Fitting an antibody to a DUF6894 protein

A site that mixes greasy and charged side chains poses a chemical problem: a binder must cover the nonpolar surface without cutting the charges off from water or a polar partner. The helices, strands and loops of this target, a DUF6894 domain-containing protein from Sphingomonadales, presented such a site to an antibody Fv. All structures and binding changes were computed, not measured in a laboratory.

Target sequence: MARYNIELRTESRVSETLQVEKADLTELRIEVARFVGDLLKDHANQIWIDEDWRVDVTDQTGLILYVMQITATNSAATAPLRR

Starting Fv: VH: QVQLQQSGAELVKPGASVKLSCTPSGFSITRHDMQWVKQRPEQGLEWIGRIYPYFGDIKYDPKFQGKATITADTSSNTAYLQLSSLTSEDTAVYYCASHDIFVPGAIYLEYWGQGTTVTVSS VL: DIEMTQSPSSLGVSVGEKVTMSCKSSQNLYNSKRKKDALAWYQQKPGQSPKLLIYWASTRESGVPDRFTGTGSGTDFTLTISSVKAEDLAVYYCQQSYTEPYTFGAGTKLELK

Folding the sequences together gives this model.
Amino acid sequence: MARYNIELRTESRVSETLQVEKADLTELRIEVARFVGDLLKDHANQIWIDEDWRVDVTDQTGLILYVMQITATNSAATAPLRR
Amino acid sequence: QVQLQQSGAELVKPGASVKLSCTPSGFSITRHDMQWVKQRPEQGLEWIGRIYPYFGDIKYDPKFQGKATITADTSSNTAYLQLSSLTSEDTAVYYCASHDIFVPGAIYLEYWGQGTTVTVSS
Amino acid sequence: DIEMTQSPSSLGVSVGEKVTMSCKSSQNLYNSKRKKDALAWYQQKPGQSPKLLIYWASTRESGVPDRFTGTGSGTDFTLTISSVKAEDLAVYYCQQSYTEPYTFGAGTKLELK
């Protein structure tokens, strides 16, 4: 068992770091993917405002183990609709 | 209006166990870090532990390991604190408190329940 | 565990006075990713639940009056009430959220004289 950090970052800010204890890094990666999916579901319009979300999974030394990145972009045709 | 509704006061005998509940209104416990805090009469606040219901991850202050058991039931949207082998030192008000883990930068206890008084009397 | 030491334990003041109270941590609370100290202040009035006043050492929670100011960094923090009102009678607690267990100070009781 070891402790890992899950950190959400957006273009505008860095979110809080969640610390979890897991024995299986492969299982942790799947759980993080579900967490990111639920973030997107709950904040569906926010991705269009911030346009770039990044979730880092690190060990206790700060070494990055996994990264998930989600990007949403308005084209030139819809840029004025953003906001 | 976010509220954390806690179960009612408990009068219990030494050696018994008690299970306290905390049910939020206005949000799912899976969105929150659900924490428990003890306050003995006319004394300060002690952090007991927390659960992330989303991950099933639980952390205790070592002083409360063996005394406290924190659980959550997402189907009833309720977090629980069980206290075992009660003594007079367990007489206190027990608060649940939380913050939204889906909101950046918010690990401070923004939401508090009304507290549950546990009285252990011989 | 990070120990949190608050002083004084109680403080008698008159309405309108400026009040300061201290919170010291046994470890540095600076979060380099947030560039802020992981320190919060809570107010607990008699018979009530604690209420968040200040987080990240100096940021006021929504609805908290401007007379409440958090200052300090590293291991030394101060809560200041610039002009005390009768409604400010409470116990004030600091809490670190740098690492679990998230420990509280013993509190400073503010009493009106």
């Amino acid at each position: 068992m070891a402790r890992y950090n899950i950190e959400l970052r957006t273009e505008s800010r860095v979110s809080e770091t969640l610390q979890v204890e897991k024995a299986d890094l492969t299982e942790l990666r799947i759980e993080v993917a579900r967490f990111v999916g639920d973030l997107l579901k709950d904040h569906a319009n926010q991705i269009w405002i911030d346009e770039d979300w990044r979730v880092d999974v690190t060990d206790q030394t700060g070494l990055i183990l996994y990264v998930m990145q989600i990007t949403a972009t308005n084209s030139a045709a819809t840029a004025p609709l953003r906001r | 209006q976010v509220q954390l509704q806690q179960s009612g006061a408990e009068l219990v005998k030494p050696g018994a166990s008690v299970k306290l509940s905390c049910t939020p209104s206005g949000f799912s416990i899976t969105r929150h870090d659900m924490q428990w805090v003890k306050q003995r009469p006319e004394q300060g606040l002690e952090w007991i532990g927390r659960i992330y219901p989303y991950f099933g991850d639980i952390k205790y202050d070592p002083k409360f390991q063996g005394k406290a058991t924190i659980t959550a039931d997402t189907s009833s949207n309720t977090a629980y604190l069980q206290l075992s082998s009660l003594t007079s030192e367990d007489t206190a008000v027990y608060y649940c408190a939380s913050h939204d883990i889906f909101v950046p930068g918010a690990i401070y206890l923004e939401y508090w329940g009304q507290g549950t008084t546990v009285t252990v009397s011989s | 565990d990070i120990e949190m030491t608050q002083s004084p334990s109680s403080l008698g003041v008159s309405v309108g006075e400026k009040v300061t109270m201290s919170c010291k941590s046994s470890q540095n609370l600076y979060n380099s990713k947030r560039k802020k100290d992981a320190l919060a202040w809570y107010q607990q009035k008699p018979g009530q639940s604690p209420k968040l006043l200040i987080y990240w050492a100096s940021t006021r929670e929504s609805g908290v009056p401007d007379r409440f100011t958090g200052t300090g960094s590293g291991t030394d923090f101060t809560l200041t009430i610039s002009s005390v009102k009768a409604e400010d009678l409470a116990v004030y607690y600091c809490q670190q959220s740098y690492t679990e267990p998230y420990t509280f100070g013993a509190g400073t009781k503010l009493e009106l004289k």

Numbering ran sequentially along each chain. At the start, heavy-chain Tyr52, Tyr54, Phe55, Ile101 and Phe102 covered a patch around target Leu18, Val20, Phe35 and Leu39. Salt bridges joined heavy-chain Arg31 to target Asp42, and light-chain Lys33 and Glu100 to target Glu7 and Arg3, respectively. Each round added mutations to the parent, the best design so far.

1. A note on heavy-chain Arg31→Ser, Tyr54→Arg, Asp57→Trp and Ile101→Met: predicted binding went down sharply. In the parent, heavy-chain Arg31 paired with target Asp42, while heavy-chain Tyr54 lay against target Phe35 and hydrogen-bonded to Asp38. Losing both may have released that helix, but the variant could not be placed reliably, and it was dropped.

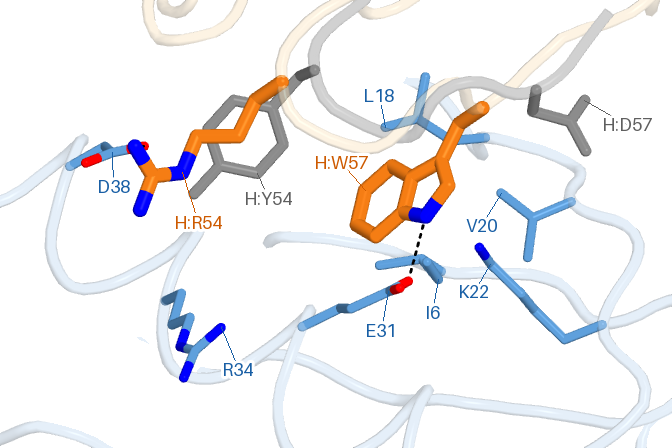
Heavy-chain Asp57→Trp and Tyr54→Arg near target Val20, Glu31 and Asp38, with old side chains gray, new ones orange and target residues blue. Dashes in these pictures mark polar contacts in a single prediction; the discussion ignores those that don't recur across predictions.

2. Under heavy-chain Tyr54→Gln, Lys59→Tyr, Phe102→Val and Pro104→Lys, the modelled interface became much weaker. The set removed a possible repulsion between heavy-chain Lys59 and target Arg3, but also the aromatic rings resting on target Phe35 and Asp38. That cost may have dominated, although no dependable structure emerged to show it. The parent stayed.

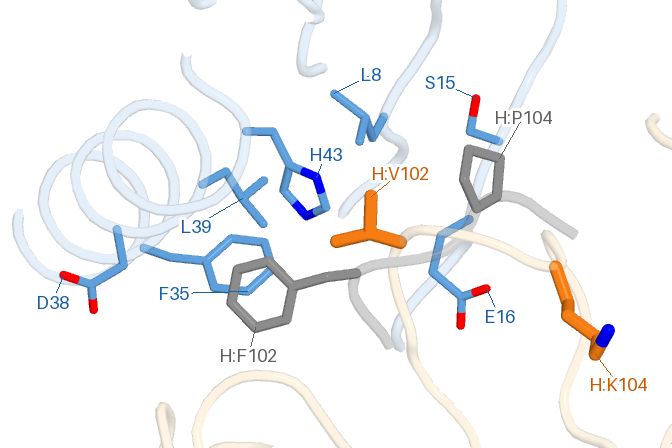
Heavy-chain Phe102→Val and Pro104→Lys near target Ser15, Phe35 and Leu39.

3. Judged against the parent, the variant with heavy-chain Tyr54→Thr, Phe55→Leu and Phe102→Asn plus light-chain Lys33→Gln had a far looser predicted hold. All the replaced rings had touched target Phe35, and the lysine had paired with target Glu7. Smaller or neutral replacements plausibly gave up both packing and charge attraction. The variant's position was uncertain, and it was discarded.

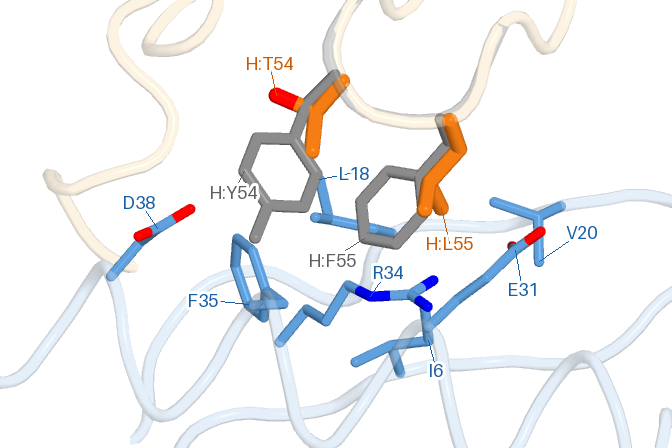
Heavy-chain Phe55→Leu and Tyr54→Thr, overlaid on the parent's pose, near target Val20, Phe35 and Asp38.

4. Heavy-chain Arg50→Lys, Tyr52→Lys and Ile107→Phe with light-chain Arg34→Phe amounted to a large downgrade in predicted binding. The arginines had hydrogen-bonded to the target backbone, and heavy-chain Tyr52 had covered target Leu18 and Val20. A charged lysine probably suited those nonpolar neighbors poorly, but without a trustworthy complex the cause remained open. Nothing was kept.

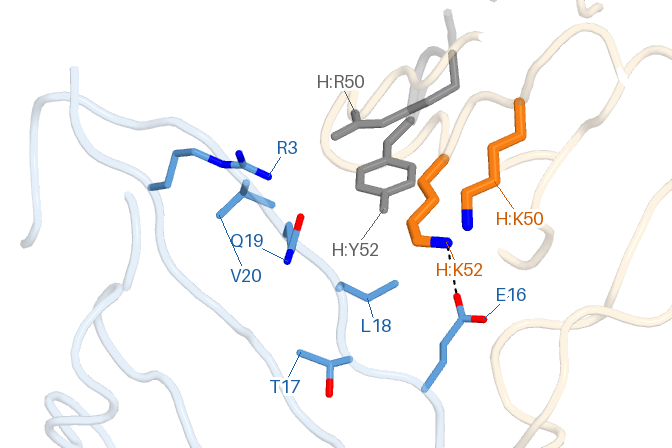
Heavy-chain Tyr52→Lys and Arg50→Lys near target Leu18, Gln19 and Val20.

5. Binding after heavy-chain Pro53→Ala, Phe102→Leu, Ile107→Thr and Leu109→Phe was predicted to be greatly reduced. Heavy-chain Phe102 had rested on the target helix and Ile107 on target Glu16, while the other two positions had no lasting contact. The variant found no convincing placement, so contacts could not explain the loss, and the parent stood.

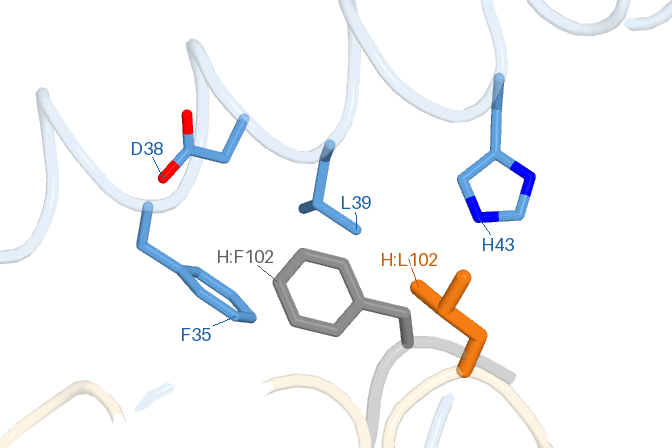
Heavy-chain Phe102→Leu, overlaid on the parent's pose, near target Phe35, Asp38, Leu39 and His43.

6. When it came to heavy-chain Tyr52→Phe, Phe102→Leu, Val103→Gly and Ile107→Thr, predicted binding got better, and this variant became the parent. The antibody shifted, and heavy-chain residue 102 left target Phe35 and Asp38 for a largely nonpolar pocket of Leu8, Leu39, His43 and Trp53. Heavy-chain Phe52 reached target Phe35, and heavy-chain Arg31 added a salt bridge to target Asp38, although heavy-chain Arg50 and Tyr54 lost hydrogen bonds. The same leucine and threonine had appeared in round 5, so context mattered. Perhaps the flexible glycine let the loop settle differently.

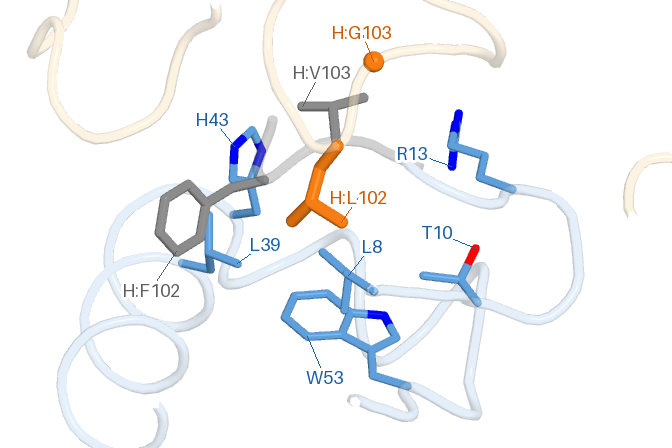
Heavy-chain Phe102→Leu and Val103→Gly near target Leu8, Arg13, Leu39 and Trp53, with the old binder overlaid on the new pose.

7. A note on heavy-chain Arg31→Lys, Asp57→Leu, Leu102→Phe and Gly103→Val: computed binding fell steeply. The set reversed half of round 6 and replaced heavy-chain Asp57, which had hydrogen-bonded to the backbone of target Gln19. The bulkier loop may no longer have fitted the pocket, though no reliable structure confirmed this. The variant was set aside.

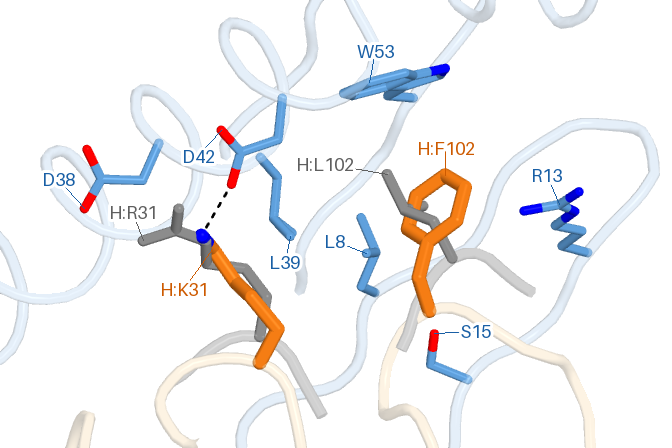
Heavy-chain Leu102→Phe and Arg31→Lys near target Leu8, Asp38, Asp42 and Trp53.

8. Under heavy-chain Asp33→Phe and Tyr54→Trp, the predicted interface became stronger. The aspartate had made no consistent contact, whereas phenylalanine reached target Glu16 and Leu18. The tyrosine had lain on target Glu31 and Phe35, and tryptophan spread across Arg34, Phe35 and Asp38. Heavy-chain His99 also gained a hydrogen bond to target Glu16. Broader packing and the removal of an acid near that glutamate may each have helped, and both mutations were carried forward.

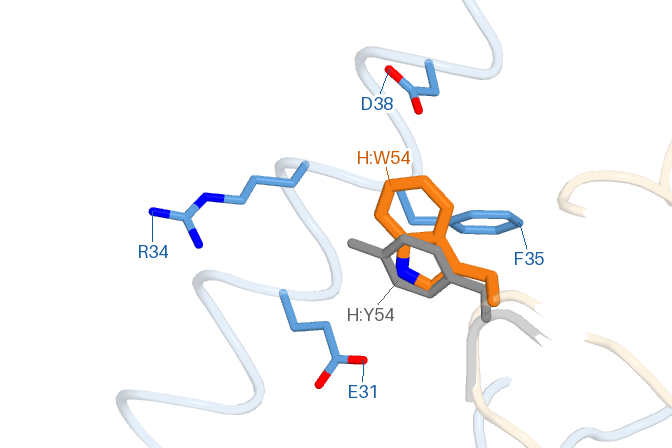
Heavy-chain Tyr54→Trp near target Glu31, Arg34, Phe35 and Asp38.

9. Compared with the parent, the variant carrying heavy-chain Phe55→Leu and light-chain Arg34→Met had a much looser modelled hold. The phenylalanine had spanned strands and helix, touching target Ile6, Leu18, Val20, Glu31, Val32 and Phe35, but leucine reached only Leu18 and Val20. Methionine could not reproduce arginine's hydrogen bonds to the backbone of target Val14 and Ser15. Either loss could have mattered, and neither mutation was kept.

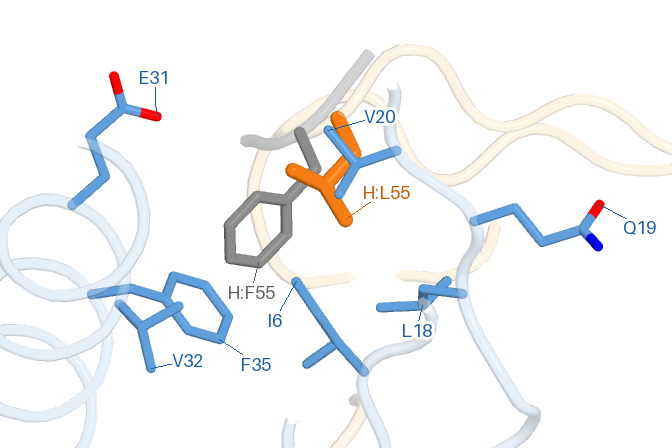
Heavy-chain Phe55→Leu among target Ile6, Leu18, Val20, Val32 and Phe35.

10. Heavy-chain Arg50→Tyr with light-chain Arg34→Leu counted as a downgrade to expected binding. Heavy-chain residue 50 only grazed the target before and after. The leucine lay against target Arg13 and Val14 but, like methionine, made no backbone hydrogen bonds. This suggested that the target loop favored a hydrogen-bond donor over nonpolar contact alone. The parent was retained.

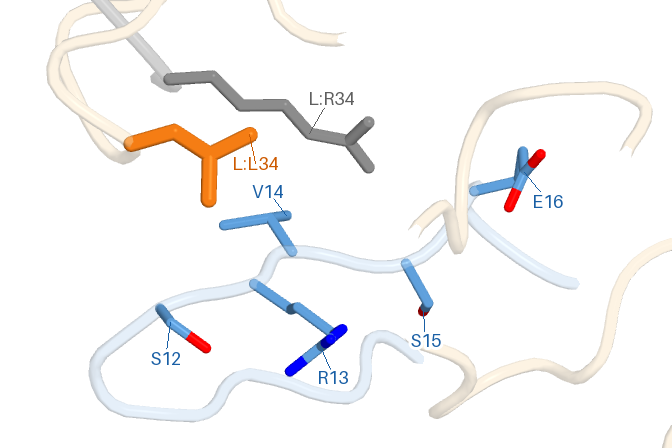
Light-chain Arg34→Leu beside target Arg13, Val14 and Ser15.

11. Binding after heavy-chain Trp54→Ile and Leu102→Trp was computed to be far lower. Isoleucine kept target Phe35 but lost Arg34 and Asp38. The new tryptophan stayed at the pocket, gaining target Thr10 while losing Leu39 and a backbone hydrogen bond to Arg13. One side chain seemed too small for the helix face and the other too large for the pocket, and the pair was rejected.

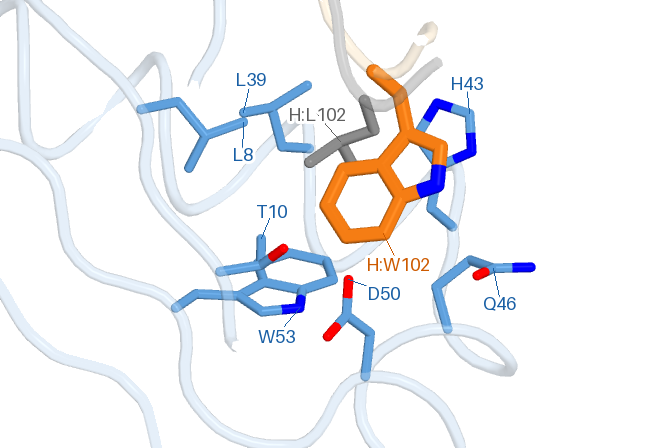
Heavy-chain Leu102→Trp among target Leu8, Thr10, Leu39, His43 and Trp53.

12. As for light-chain Glu100→Tyr and Tyr102→Trp, predicted binding improved, and both passed into the new parent. The glutamate by then had no stable partner, whereas its tyrosine replacement leaned on target Glu16 and hydrogen-bonded to it. The tryptophan, like its predecessor, only brushed that residue. Target Glu16 also traded its bond to heavy-chain His99 for a salt bridge with heavy-chain Arg50. Replacing a nearby negative charge with a donor plausibly suited this acid, though neither mutation was tested alone.

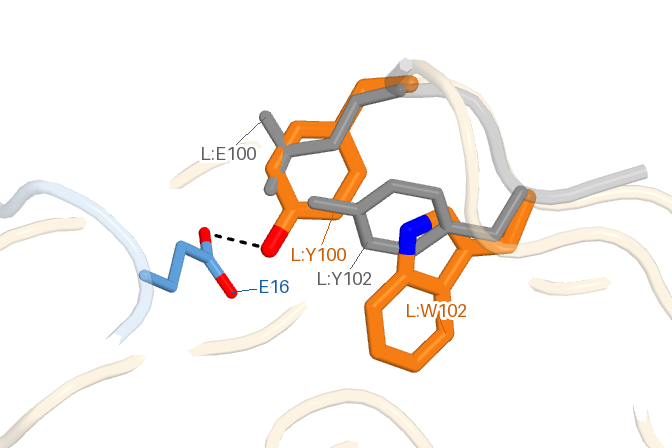
Light-chain Glu100→Tyr and Tyr102→Trp beside target Glu16.

13. A note on heavy-chain Arg50→His, Phe55→Met, Ile101→Leu and Leu102→Thr: expected binding dropped heavily. The original residues had supplied the salt bridge to target Glu16 and much of the packing around target Leu18, Phe35 and Leu39. Reshaping them together probably disturbed the core of the interface, but the variant had no credible bound arrangement to inspect and went no further.

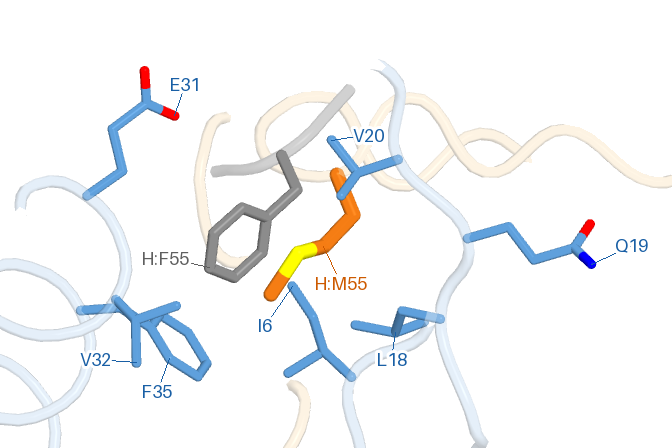
Heavy-chain Phe55→Met near target Ile6, Leu18, Val20 and Phe35.

14. Under heavy-chain Asp57→Phe and Leu102→Phe, the computed interface became much weaker. The first mutation lost contact with target Leu18 and the hydrogen bond to the Gln19 backbone. The second, like tryptophan in round 11, exchanged target Leu39 for Thr10, and heavy-chain Ile101 also lost target Leu39. An aromatic ring again appeared to fit this pocket less well than leucine, and the parent remained.

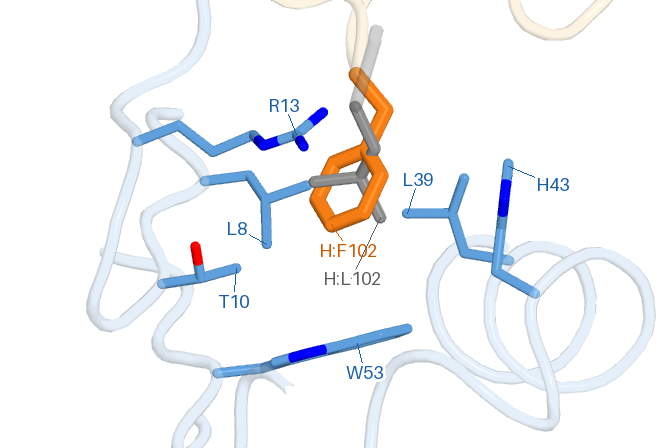
Heavy-chain Leu102→Phe among target Leu8, Thr10, Leu39 and Trp53.

15. Set against the parent, the variant with heavy-chain Asp57→Glu and light-chain Tyr100→Asp had a looser predicted hold and was not kept. The glutamate preserved the existing contacts with target Leu18 and Gln19, while light-chain Asp100 lost touch with target Glu16. The light-chain mutation was therefore the likelier cause, consistent with an acid being a poor neighbor for another acid.

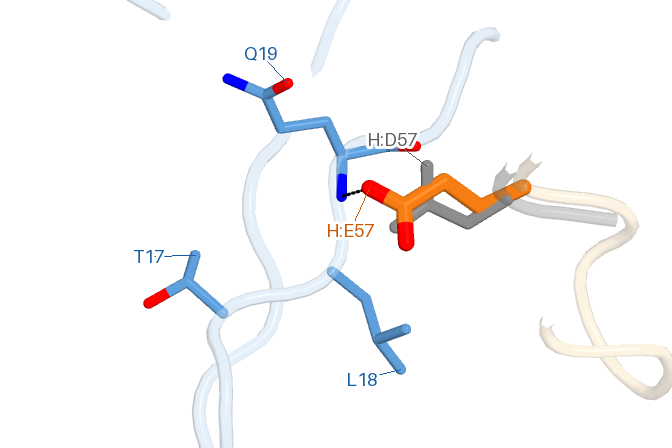
Heavy-chain Asp57→Glu beside target Thr17, Leu18 and Gln19.

16. Heavy-chain Arg31→Lys, Ile101→Leu, Leu102→Pro and Gly103→Met added up to a severe downgrade in modelled binding. Lysine kept arginine's salt bridges, but heavy-chain Leu101 withdrew from target Leu18, Phe35 and Leu39. Proline, which has no backbone NH, lost the hydrogen bond to target Arg13 and touched only His43. Methionine reached target Leu8, Thr10 and Leu39, apparently without making up the deficit. The set was discarded.

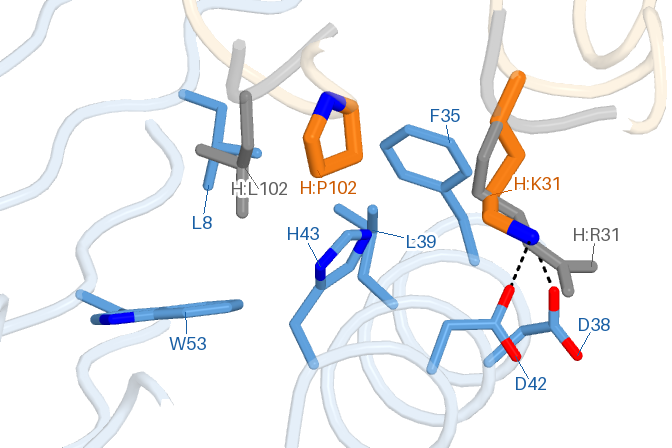
Heavy-chain Arg31→Lys and Leu102→Pro near target Asp38, Leu39, Asp42 and His43.

17. Binding after heavy-chain Pro53→Ala and Glu110→Gln with light-chain Asn31→Asp and Tyr98→Val was predicted to be about unchanged. None of these positions made lasting contact with the target before or after, which probably explained the tolerance. Light-chain Lys33 gained a hydrogen bond to target Thr17 without evident benefit, and the parent was kept.

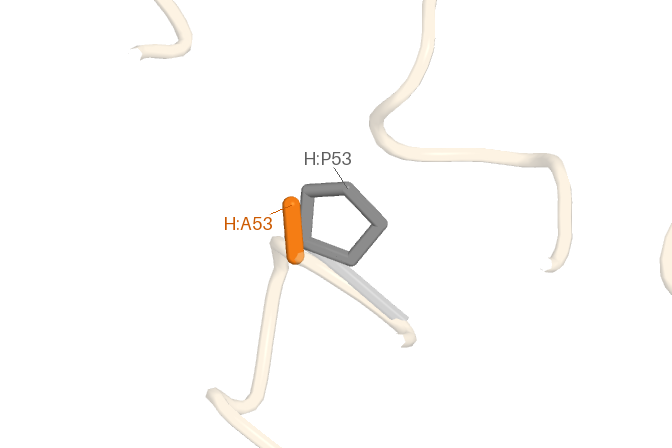
Heavy-chain Pro53→Ala, with no target residue close enough to be drawn.

The best design overall came from round 12, and its predicted binding was far better than that of the start, with a confidently modelled interface. It carried heavy-chain Asp33→Phe, Tyr52→Phe, Tyr54→Trp, Phe102→Leu, Val103→Gly and Ile107→Thr, plus light-chain Glu100→Tyr and Tyr102→Trp.

Final Fv: VH: QVQLQQSGAELVKPGASVKLSCTPSGFSITRHFMQWVKQRPEQGLEWIGRIFPWFGDIKYDPKFQGKATITADTSSNTAYLQLSSLTSEDTAVYYCASHDILGPGATYLEYWGQGTTVTVSS VL: DIEMTQSPSSLGVSVGEKVTMSCKSSQNLYNSKRKKDALAWYQQKPGQSPKLLIYWASTRESGVPDRFTGTGSGTDFTLTISSVKAEDLAVYYCQQSYTYPWTFGAGTKLELK

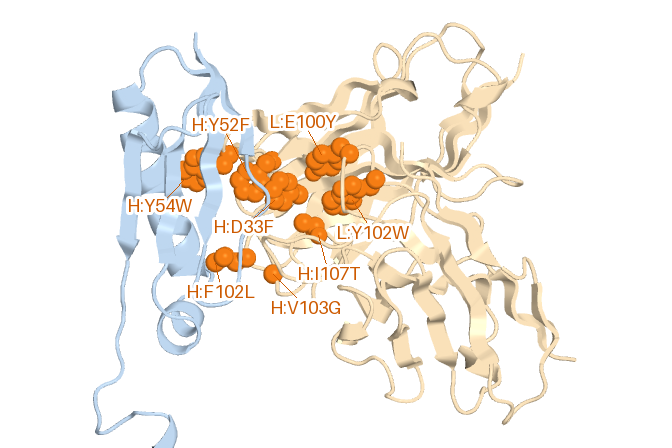
The whole final complex, with the target pale blue, the binder pale orange and side chains that differ from the start as orange spheres.

Against this target, the predictions favored broad aromatic cover of the patch around Leu18 and Phe35, supplied by heavy-chain Phe33, Phe52, Trp54 and Phe55, with the branched Ile101 alongside. For the pocket of target Leu8, Leu39, His43 and Trp53, they favored a medium-sized aliphatic side chain, heavy-chain Leu102, with glycine next to it.

Around that core, they favored matched polar partners. Positive heavy-chain Arg31 faced target Asp38 and Asp42, while heavy-chain Arg50 and light-chain Tyr100 offered a charge and a donor to target Glu16. Heavy-chain Asp57 and light-chain Arg34 hydrogen-bonded to the target backbone.

The predictions argued against smaller side chains at heavy-chain 54 and 55, aromatic rings or proline at heavy-chain 102, nonpolar residues at light-chain 34, and acids near target Glu16. Because every round combined mutations, these preferences remained inferences, best supported where different rounds pointed the same way.